Scientist: The target is a DUF1257 domain-containing protein from Candidatus Bathyarchaeota archaeon.

Target sequence: MSHYSIYKTKVGNINAELLKQAIASLAREIGAEVVTAVFSWGDQKHDVLTGLKTANLPRGIGFGVDKDGTLTVHGDAYGQHEEFNRIQTLAQNYIKAYKVAQNARALNPRAKMQMTVRQKEVLLEVVI

Starting nanobody, numbered sequentially along the chain: EVQLVESGGGLVQAGGSLRLSCVASGITVSNDDMAWYRQPPGNERDWVATIIGRILLYADSVKGRFTVSRDNAKNTLYLQMNSLEPEDTATYYCWDEDREIWGQGTLVTVSS

This is the structural model for those sequences.
């Protein structure tokens, strides 16, 4: 069969909206296409909640939220293992950053926040 | 023994600068999500800054004045504080998100 897998990360307490926001933000930063389907061996299509496609990741990488609110990663990393893992790590970090913003707003609805990626500034503002 | 120890606090005039350090011992924090919080006298602990890999997050009140960084070789998290204001007066705490541990705090007093 294909090398397609779905696996659970340690990133919890997220929902679909937060995930979509984080992935859209990452896509803009790295010039990736936001997708809702990814592919495995033999061009088999797999629907995903959201995902990313780049020139170096042509089959894409998908993301979901399981029933426990935990981030899941979907895809076929065969032949693209290095780029797949790099994008997965970036995605988890962006999702965690969006969780920080959500928590700050829950504690103080007027919270304002700035997000900077070390090579360039990406602004995420949460009103304090 | 596992602990985070802050240092570098003190008395400084408004407009001045300080660099806070948070040294971890008994653990390696090089890949951990880390944060700075502060507690002004008589108030609740407020979030200041967070570092997640290459992502740096700042509360708007410290934007452009404070910089969070780390030195993995020294197992140390830093907070560079520039253009300090009297409102920055607080006890500053280091937080390791992955391990859920606080430091003991270091007092920063900014006089006018």

All the structures here are models, and every effect on binding is a computed judgment of how well the predicted interface holds up, not a measurement. The first design makes three substitutions in CDR2 of the nanobody: isoleucine 52 to valine, leucine 56 to phenylalanine and alanine 59 to phenylalanine. How does it compare with the starting nanobody?

Colleague: It is a poorer predicted binder, so the starting nanobody stays the current lead. Ile52 packs against the target's Asn93, Lys96 and Ala97, and the smaller valine loses Ala97. Phe56 keeps what Leu56 had, a backbone hydrogen bond to Thr116 and packing on Arg118. Phe59 gains contact with Ala111. The lost contact at 52 may be what costs, but the three changes aren't separated.

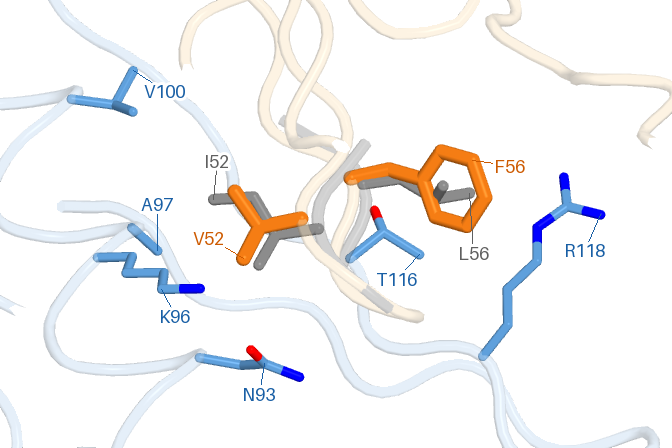
Close-up of leucine 56 to phenylalanine and isoleucine 52 to valine, old side chains gray and new ones orange, with the target's Asn93, Lys96, Ala97, Val100, Thr116 and Arg118 in blue. These views use one predicted model apiece and draw its polar contacts as dashes; some don't hold up in repeat predictions, and the text doesn't count them.

Scientist: What about glycine 53 to serine, isoleucine 55 to alanine and leucine 57 to tyrosine, all in CDR2?

Colleague: The modelled interaction gets much weaker, and the lead is unchanged. In the lead, Ile55 packs on the target's Asn93, Tyr94, Ala97 and Met115, and Leu57 on Ala97, Val100 and Met115. Here the nanobody sits differently. Ala55 and Ser53 have no steady contact, and Tyr57 only grazes Val122 and Leu124. Alanine probably offers too little nonpolar surface at 55, though this design can't say which substitution does the damage.

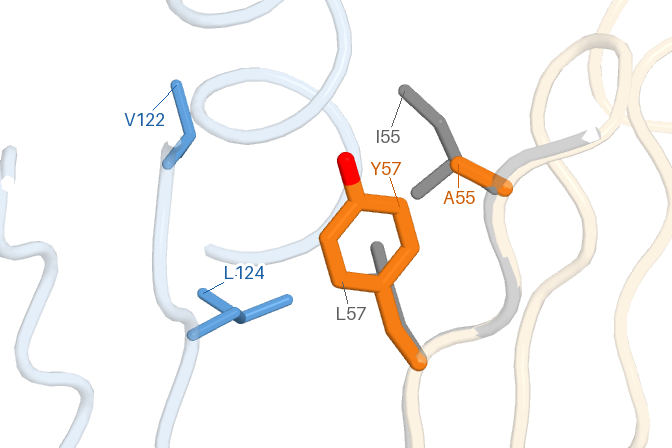
Close-up of leucine 57 to tyrosine and isoleucine 55 to alanine, the old binder laid onto the new pose, with the target's Val122 and Leu124.

Scientist: Now isoleucine 51 to leucine, arginine 54 to isoleucine and leucine 57 to arginine, again in CDR2.

Colleague: This one is expected to be a far weaker binder, so it is dropped. The model finds no placement it can trust, which leaves the new contacts unreadable. Ile51 had no steady contact to lose. Arg54 made a backbone hydrogen bond to the target's Arg118 and packed on it, while Leu57 sat against nonpolar side chains. A charged arginine is likely a poor match for that surface, but the three effects stay tangled.

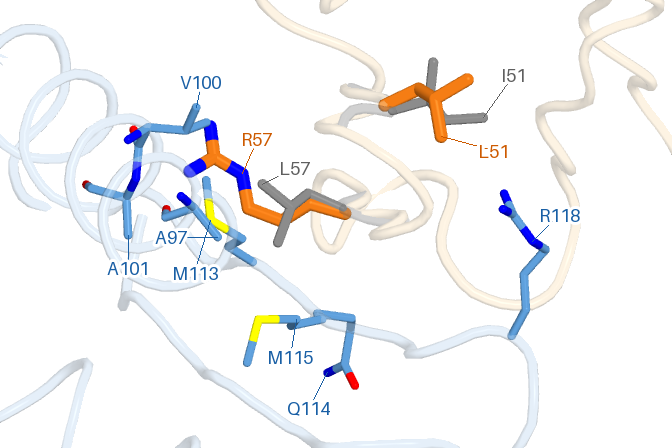
Close-up of leucine 57 to arginine and isoleucine 51 to leucine, the variant laid onto the earlier design's pose, with the target's Ala97, Val100, Ala101, Met113, Gln114, Met115 and Arg118.

Scientist: Leucine 57 to tyrosine has come up in company. What does it do alone?

Colleague: Alone, it is computed to be strongly unfavorable, and the lead stands. Leu57 fills a nonpolar patch made by the target's Ala97, Val100 and Met115. With tyrosine there, the model no longer settles on a reliable pose. The likely reason is that tyrosine is bulkier and carries a polar hydroxyl. So this substitution is enough by itself to spoil the predicted interface, whatever the others did alongside it earlier.

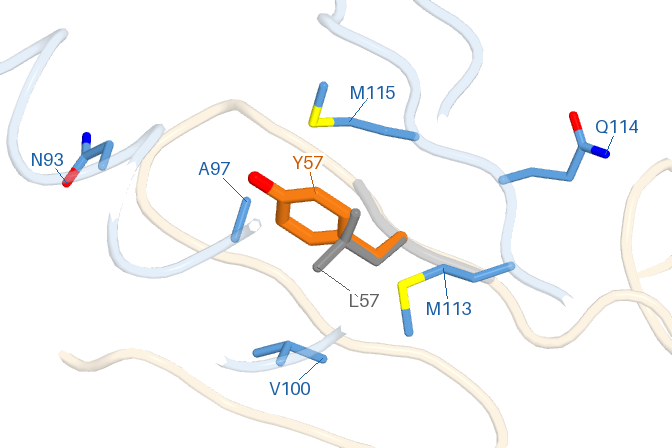
Close-up of leucine 57 to tyrosine, the variant laid onto the earlier design's pose, with the target's Asn93, Ala97, Val100, Met113, Gln114 and Met115.

Scientist: Next, two substitutions in CDR2, leucine 56 to isoleucine and tyrosine 58 to glutamine, with glutamate 97 to tyrosine in CDR3.

Colleague: Together they make a better predicted binder, and all three are carried into the new current lead. Ile56 keeps the backbone hydrogen bond to the target's Thr116 but gives up packing on Arg118. Gln58 keeps its backbone hydrogen bond to Gln114. The new contact is at 97, where glutamate touched nothing steadily and tyrosine packs on Val100. An aromatic ring probably suits that valine better than a charge does, but the gain belongs to the trio.

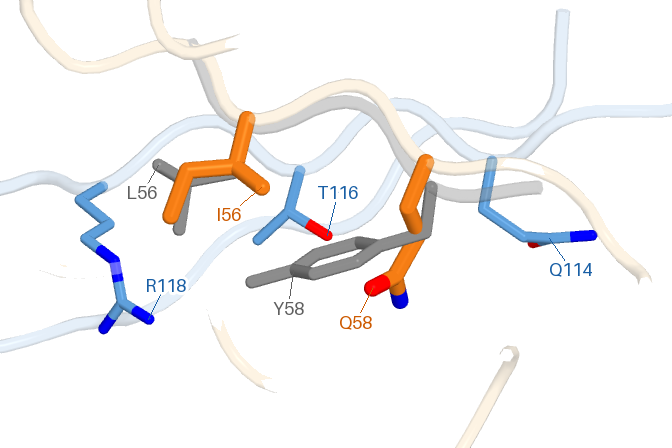
Close-up of leucine 56 to isoleucine and tyrosine 58 to glutamine, with the target's Gln114, Thr116 and Arg118.

Scientist: With that as the current lead, try isoleucine 55 to tyrosine in CDR2.

Colleague: It is expected to reduce affinity, so Ile55 stays. Oddly, the contact list doesn't shrink. Tyr55 still packs on the target's Asn93, Tyr94 and Met115, loses Ala97, and adds Leu90 and Val117. Elsewhere the nanobody's Tyr37 picks up Leu107. These contacts don't explain the drop, and they are a reminder that more of them need not mean a stronger prediction.

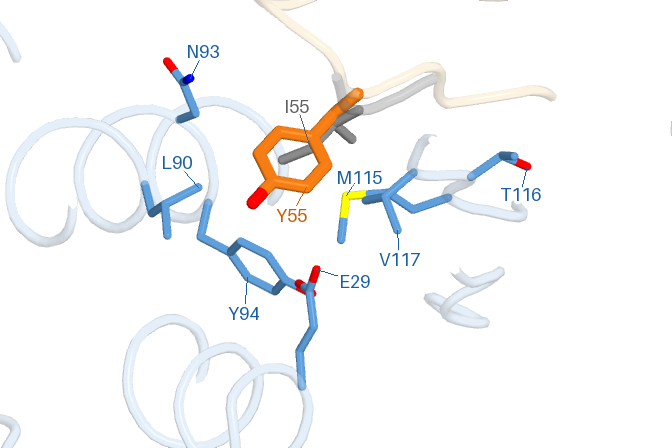
Close-up of isoleucine 55 to tyrosine, with the target's Glu29, Leu90, Asn93, Tyr94, Met115, Thr116 and Val117.

Scientist: And aspartate 33 to glutamine, in CDR1?

Colleague: The modelled interaction becomes far weaker, and the substitution is not kept. Asp33 forms a salt bridge with the target's Lys96. Glutamine is polar but neutral, so it cannot replace that charge pairing, and the model loses confidence in the whole pose. Losing the negative charge is the probable cause.

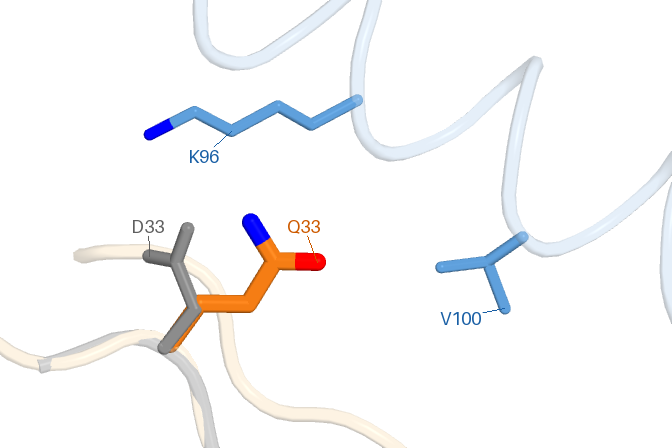
Close-up of aspartate 33 to glutamine, the variant laid onto the earlier design's pose, with the target's Lys96 and Val100.

Scientist: Back to position 55. What does isoleucine to leucine do?

Colleague: It is predicted to bind about as well as the lead, so the lead keeps its isoleucine. Leu55 holds on to the target's Asn93, Tyr94 and Met115 but loses Ala97. Meanwhile the nanobody's Arg54 gains a salt bridge with Glu29 and packs on Leu90 and Val117. Those gains may offset the loss. Leucine is also as nonpolar as isoleucine, and much the same size.

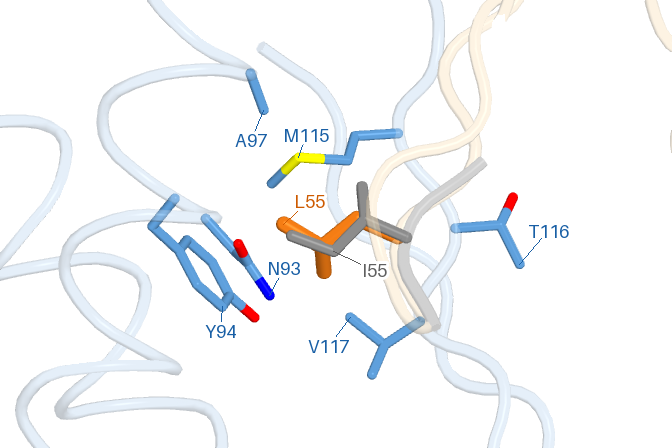
Close-up of isoleucine 55 to leucine, with the target's Asn93, Tyr94, Ala97, Met115, Thr116 and Val117.

Scientist: Consider three neighbors in CDR2: isoleucine 52 to phenylalanine, glycine 53 to threonine and arginine 54 to glutamine.

Colleague: That design is a much poorer predicted binder and goes no further. No dependable pose comes out of it. What is at stake is Ile52's packing on the target's Asn93, Lys96 and Ala97, and Arg54's backbone hydrogen bond and packing at Arg118. Gly53 only brushes Asn93. Phenylalanine may be too large for the space isoleucine fills, but nothing here separates the three.

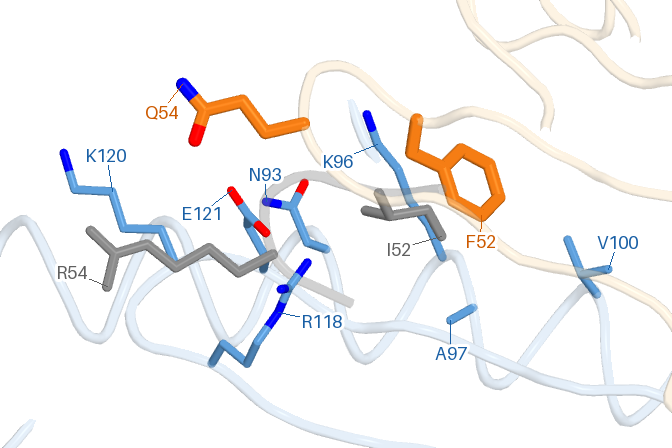
Close-up of isoleucine 52 to phenylalanine and arginine 54 to glutamine, with the target's Asn93, Lys96, Ala97, Val100, Arg118, Lys120 and Glu121.

Scientist: What if tyrosine 97 in CDR3, which arrived with the current lead, becomes lysine?

Colleague: It is computed to be highly unfavorable, so Tyr97 remains. The tyrosine's packing on the target's Val100 disappears, and Lys97 finds no steady partner. A charged side chain is likely a poor substitute for an aromatic one beside a nonpolar valine. Because this is a single substitution, it shows that the lead's prediction depends on what sits at 97.

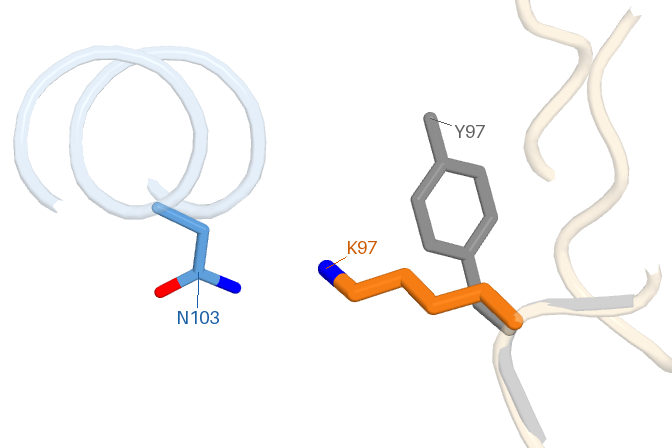
Close-up of tyrosine 97 to lysine, the old binder laid onto the new pose, with the target's Asn103.

Scientist: Isoleucine 52 to leucine, on its own, looks like a small step.

Colleague: Even so, it is expected to bind far more weakly, and Ile52 stays. The isoleucine packs on the target's Asn93, Lys96 and Ala97, while the leucine version gives no pose worth reading. The two side chains are equally greasy and equal in size, differing only in where they branch. Shape may therefore matter here, but the contacts can't confirm it.

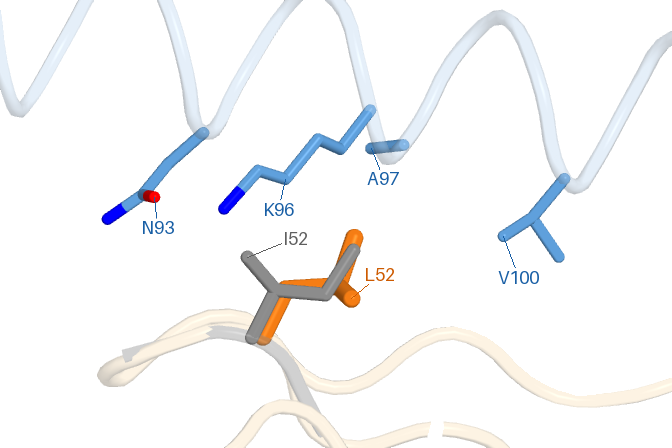
Close-up of isoleucine 52 to leucine, the variant laid onto the earlier design's pose, with the target's Asn93, Lys96, Ala97 and Val100.

Scientist: Now a charge reversal in CDR2: arginine 54 to aspartate.

Colleague: This is expected to enhance affinity, and Asp54 joins the current lead. The backbone hydrogen bond to the target's Arg118 and the packing on it both survive, and a salt bridge to the same arginine is added. Opposite charges now meet where two positive ones did, which probably helps. Elsewhere, Asp33 now packs on Lys96 and Lys63, in the framework, forms a salt bridge with Glu121.

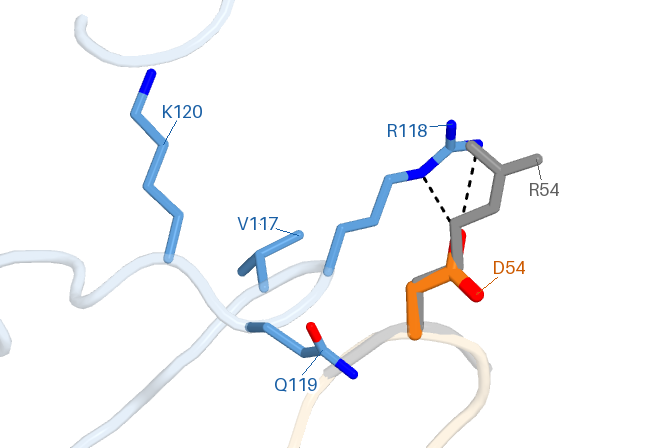
Close-up of arginine 54 to aspartate, with the target's Val117, Arg118, Gln119 and Lys120.

Scientist: From this lead, take aspartate 54 to serine, isoleucine 55 to methionine and leucine 57 to isoleucine, all in CDR2.

Colleague: The result is a far weaker predicted binder, and the lead holds. The model offers no pose to rely on. Serine has no charge with which to keep the salt bridge to the target's Arg118, a plausible part of the loss. Methionine and isoleucine are both nonpolar, yet they replace residues that pack closely on Ala97 and Met115. How much each contributes is unknown.

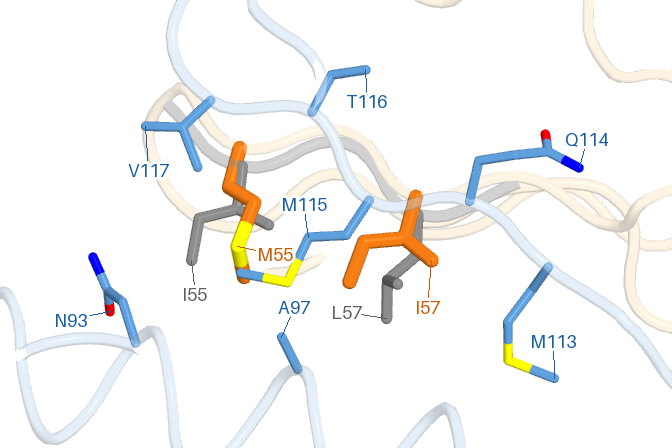
Close-up of isoleucine 55 to methionine and leucine 57 to isoleucine, the variant laid onto the earlier design's pose, with the target's Asn93, Ala97, Met113, Gln114, Met115, Thr116 and Val117.

Scientist: What about one substitution in each CDR: aspartate 33 to glutamate, aspartate 54 to proline and tyrosine 97 to aspartate?

Colleague: The modelled interaction gets much weaker, so none is adopted. Glu33 keeps the negative charge but only skims the target's Lys96 and Val100, without the salt bridge. Pro54 retains the backbone hydrogen bond to Arg118 and packs on it and Val117, but it has no charge to pair. Asp97 loses Val100, and Lys63 loses its salt bridge with Glu121. Fewer charge pairs probably hurt, though no single substitution can be blamed.

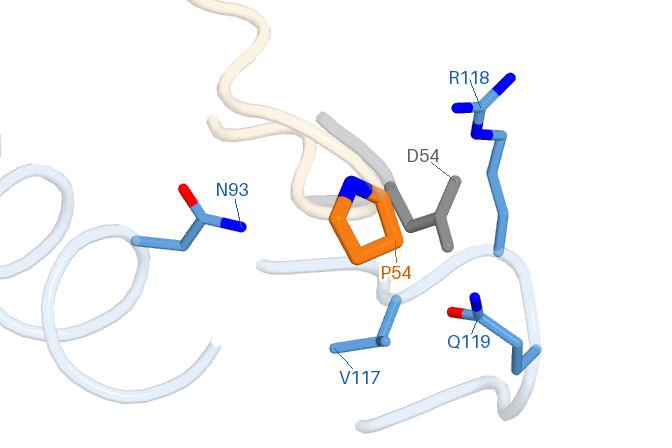
Close-up of aspartate 54 to proline, with the target's Asn93, Val117, Arg118 and Gln119.

Scientist: Suppose isoleucine 55 is cut right back to glycine.

Colleague: It is a far poorer predicted binder, and the isoleucine is retained. Gly55 has no side chain to pack on the target's Asn93, Tyr94, Ala97 and Met115, and it merely skirts Thr116, Val117 and Arg118. The pose shifts as well, costing Asp54 its backbone hydrogen bond and salt bridge to Arg118, and Lys63 its salt bridge to Glu121. The missing nonpolar side chain is the likely root.

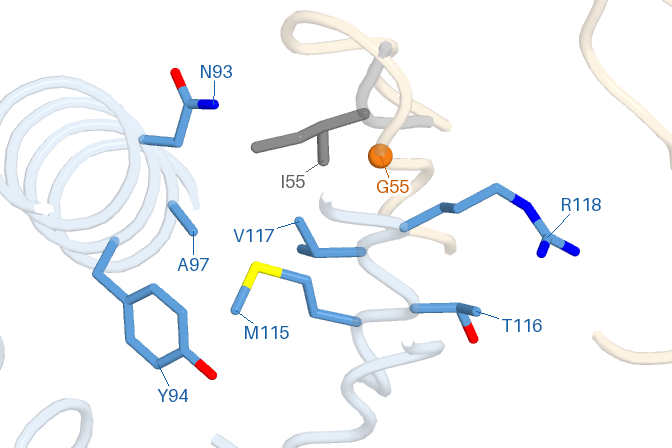
Close-up of isoleucine 55 to glycine, with the target's Asn93, Tyr94, Ala97, Met115, Thr116, Val117 and Arg118.

Scientist: And aspartate 54 back to arginine, isoleucine 55 to leucine and glutamine 58 back to tyrosine, together in CDR2?

Colleague: That combination is computed to be very unfavorable, and the lead is unchanged. Arg54 keeps its backbone hydrogen bond and packing at the target's Arg118 but loses the salt bridge, as expected when like charges meet. Leu55 swaps Ala97 for Val117, and Tyr58 keeps the backbone hydrogen bond to Gln114. The pose shifts, and Asp33's packing on Lys96, Lys63's salt bridge with Glu121 and Tyr97's packing on Val100 all go. The share owed to each substitution is unresolved.

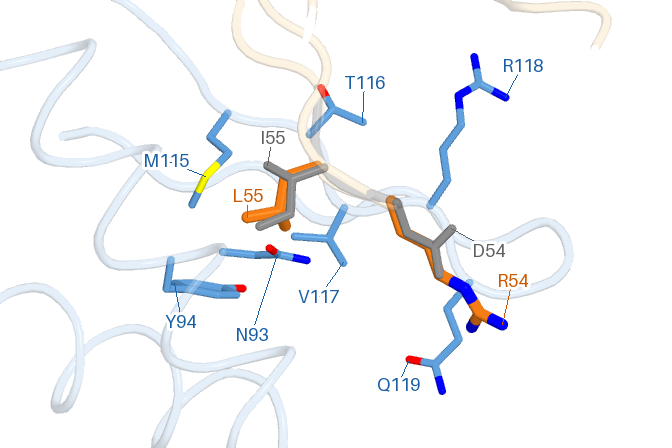
Close-up of isoleucine 55 to leucine and aspartate 54 to arginine, with the target's Asn93, Tyr94, Met115, Thr116, Val117, Arg118 and Gln119.

Scientist: Which design is best overall, then?

Colleague: The one with arginine 54 to aspartate, leucine 56 to isoleucine, tyrosine 58 to glutamine and glutamate 97 to tyrosine. It is expected to be a far stronger binder than the starting nanobody.

Final sequence: EVQLVESGGGLVQAGGSLRLSCVASGITVSNDDMAWYRQPPGNERDWVATIIGDIILQADSVKGRFTVSRDNAKNTLYLQMNSLEPEDTATYYCWDYDREIWGQGTLVTVSS

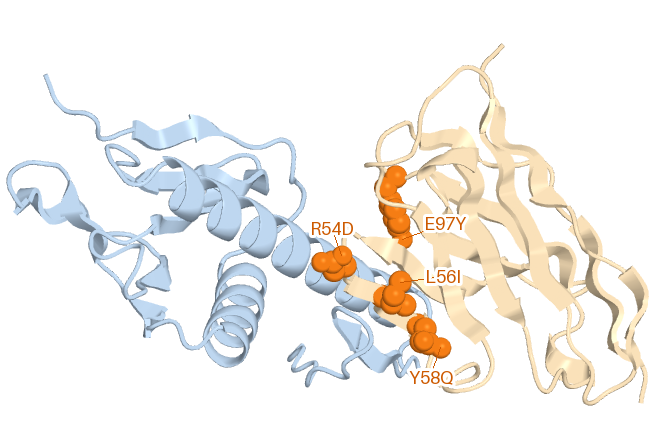
The whole final complex, target pale blue and binder pale orange, with the side chains that differ from the start as orange spheres.

Scientist: What does this target seem to want from a binder?

Colleague: The predictions favor a nonpolar core flanked by well-placed negative charges. In the core, position 57 favors leucine against the target's Ala97, Val100 and Met115; tyrosine alone is enough to ruin the prediction, and arginine and isoleucine appear only in failing groups. Position 55 favors a mid-sized nonpolar side chain. Isoleucine and leucine are level when swapped singly, tyrosine is worse, and glycine is much worse. Position 52 favors isoleucine: leucine alone falls far behind, and valine and phenylalanine do poorly in company.

For charge, position 33 favors aspartate facing Lys96. Neutral glutamine fails alone, and glutamate fails within a group, so the charge alone may not be enough. Position 54 favors aspartate over arginine opposite Arg118. At 97, tyrosine against Val100 is favored over lysine, and aspartate there also fares badly, though alongside other changes.

The nanobody's backbone hydrogen bonds from 54, 56, 58 and 60 to the target's Arg118, Thr116, Gln114 and Lys112 run through the final model. Positions 56 and 58 keep theirs with different side chains, so which side chain is best there remains open. What to avoid, on these predictions, is bulk or charge at 57, loss of the side chain at 55, and a positive charge at 54 or 97.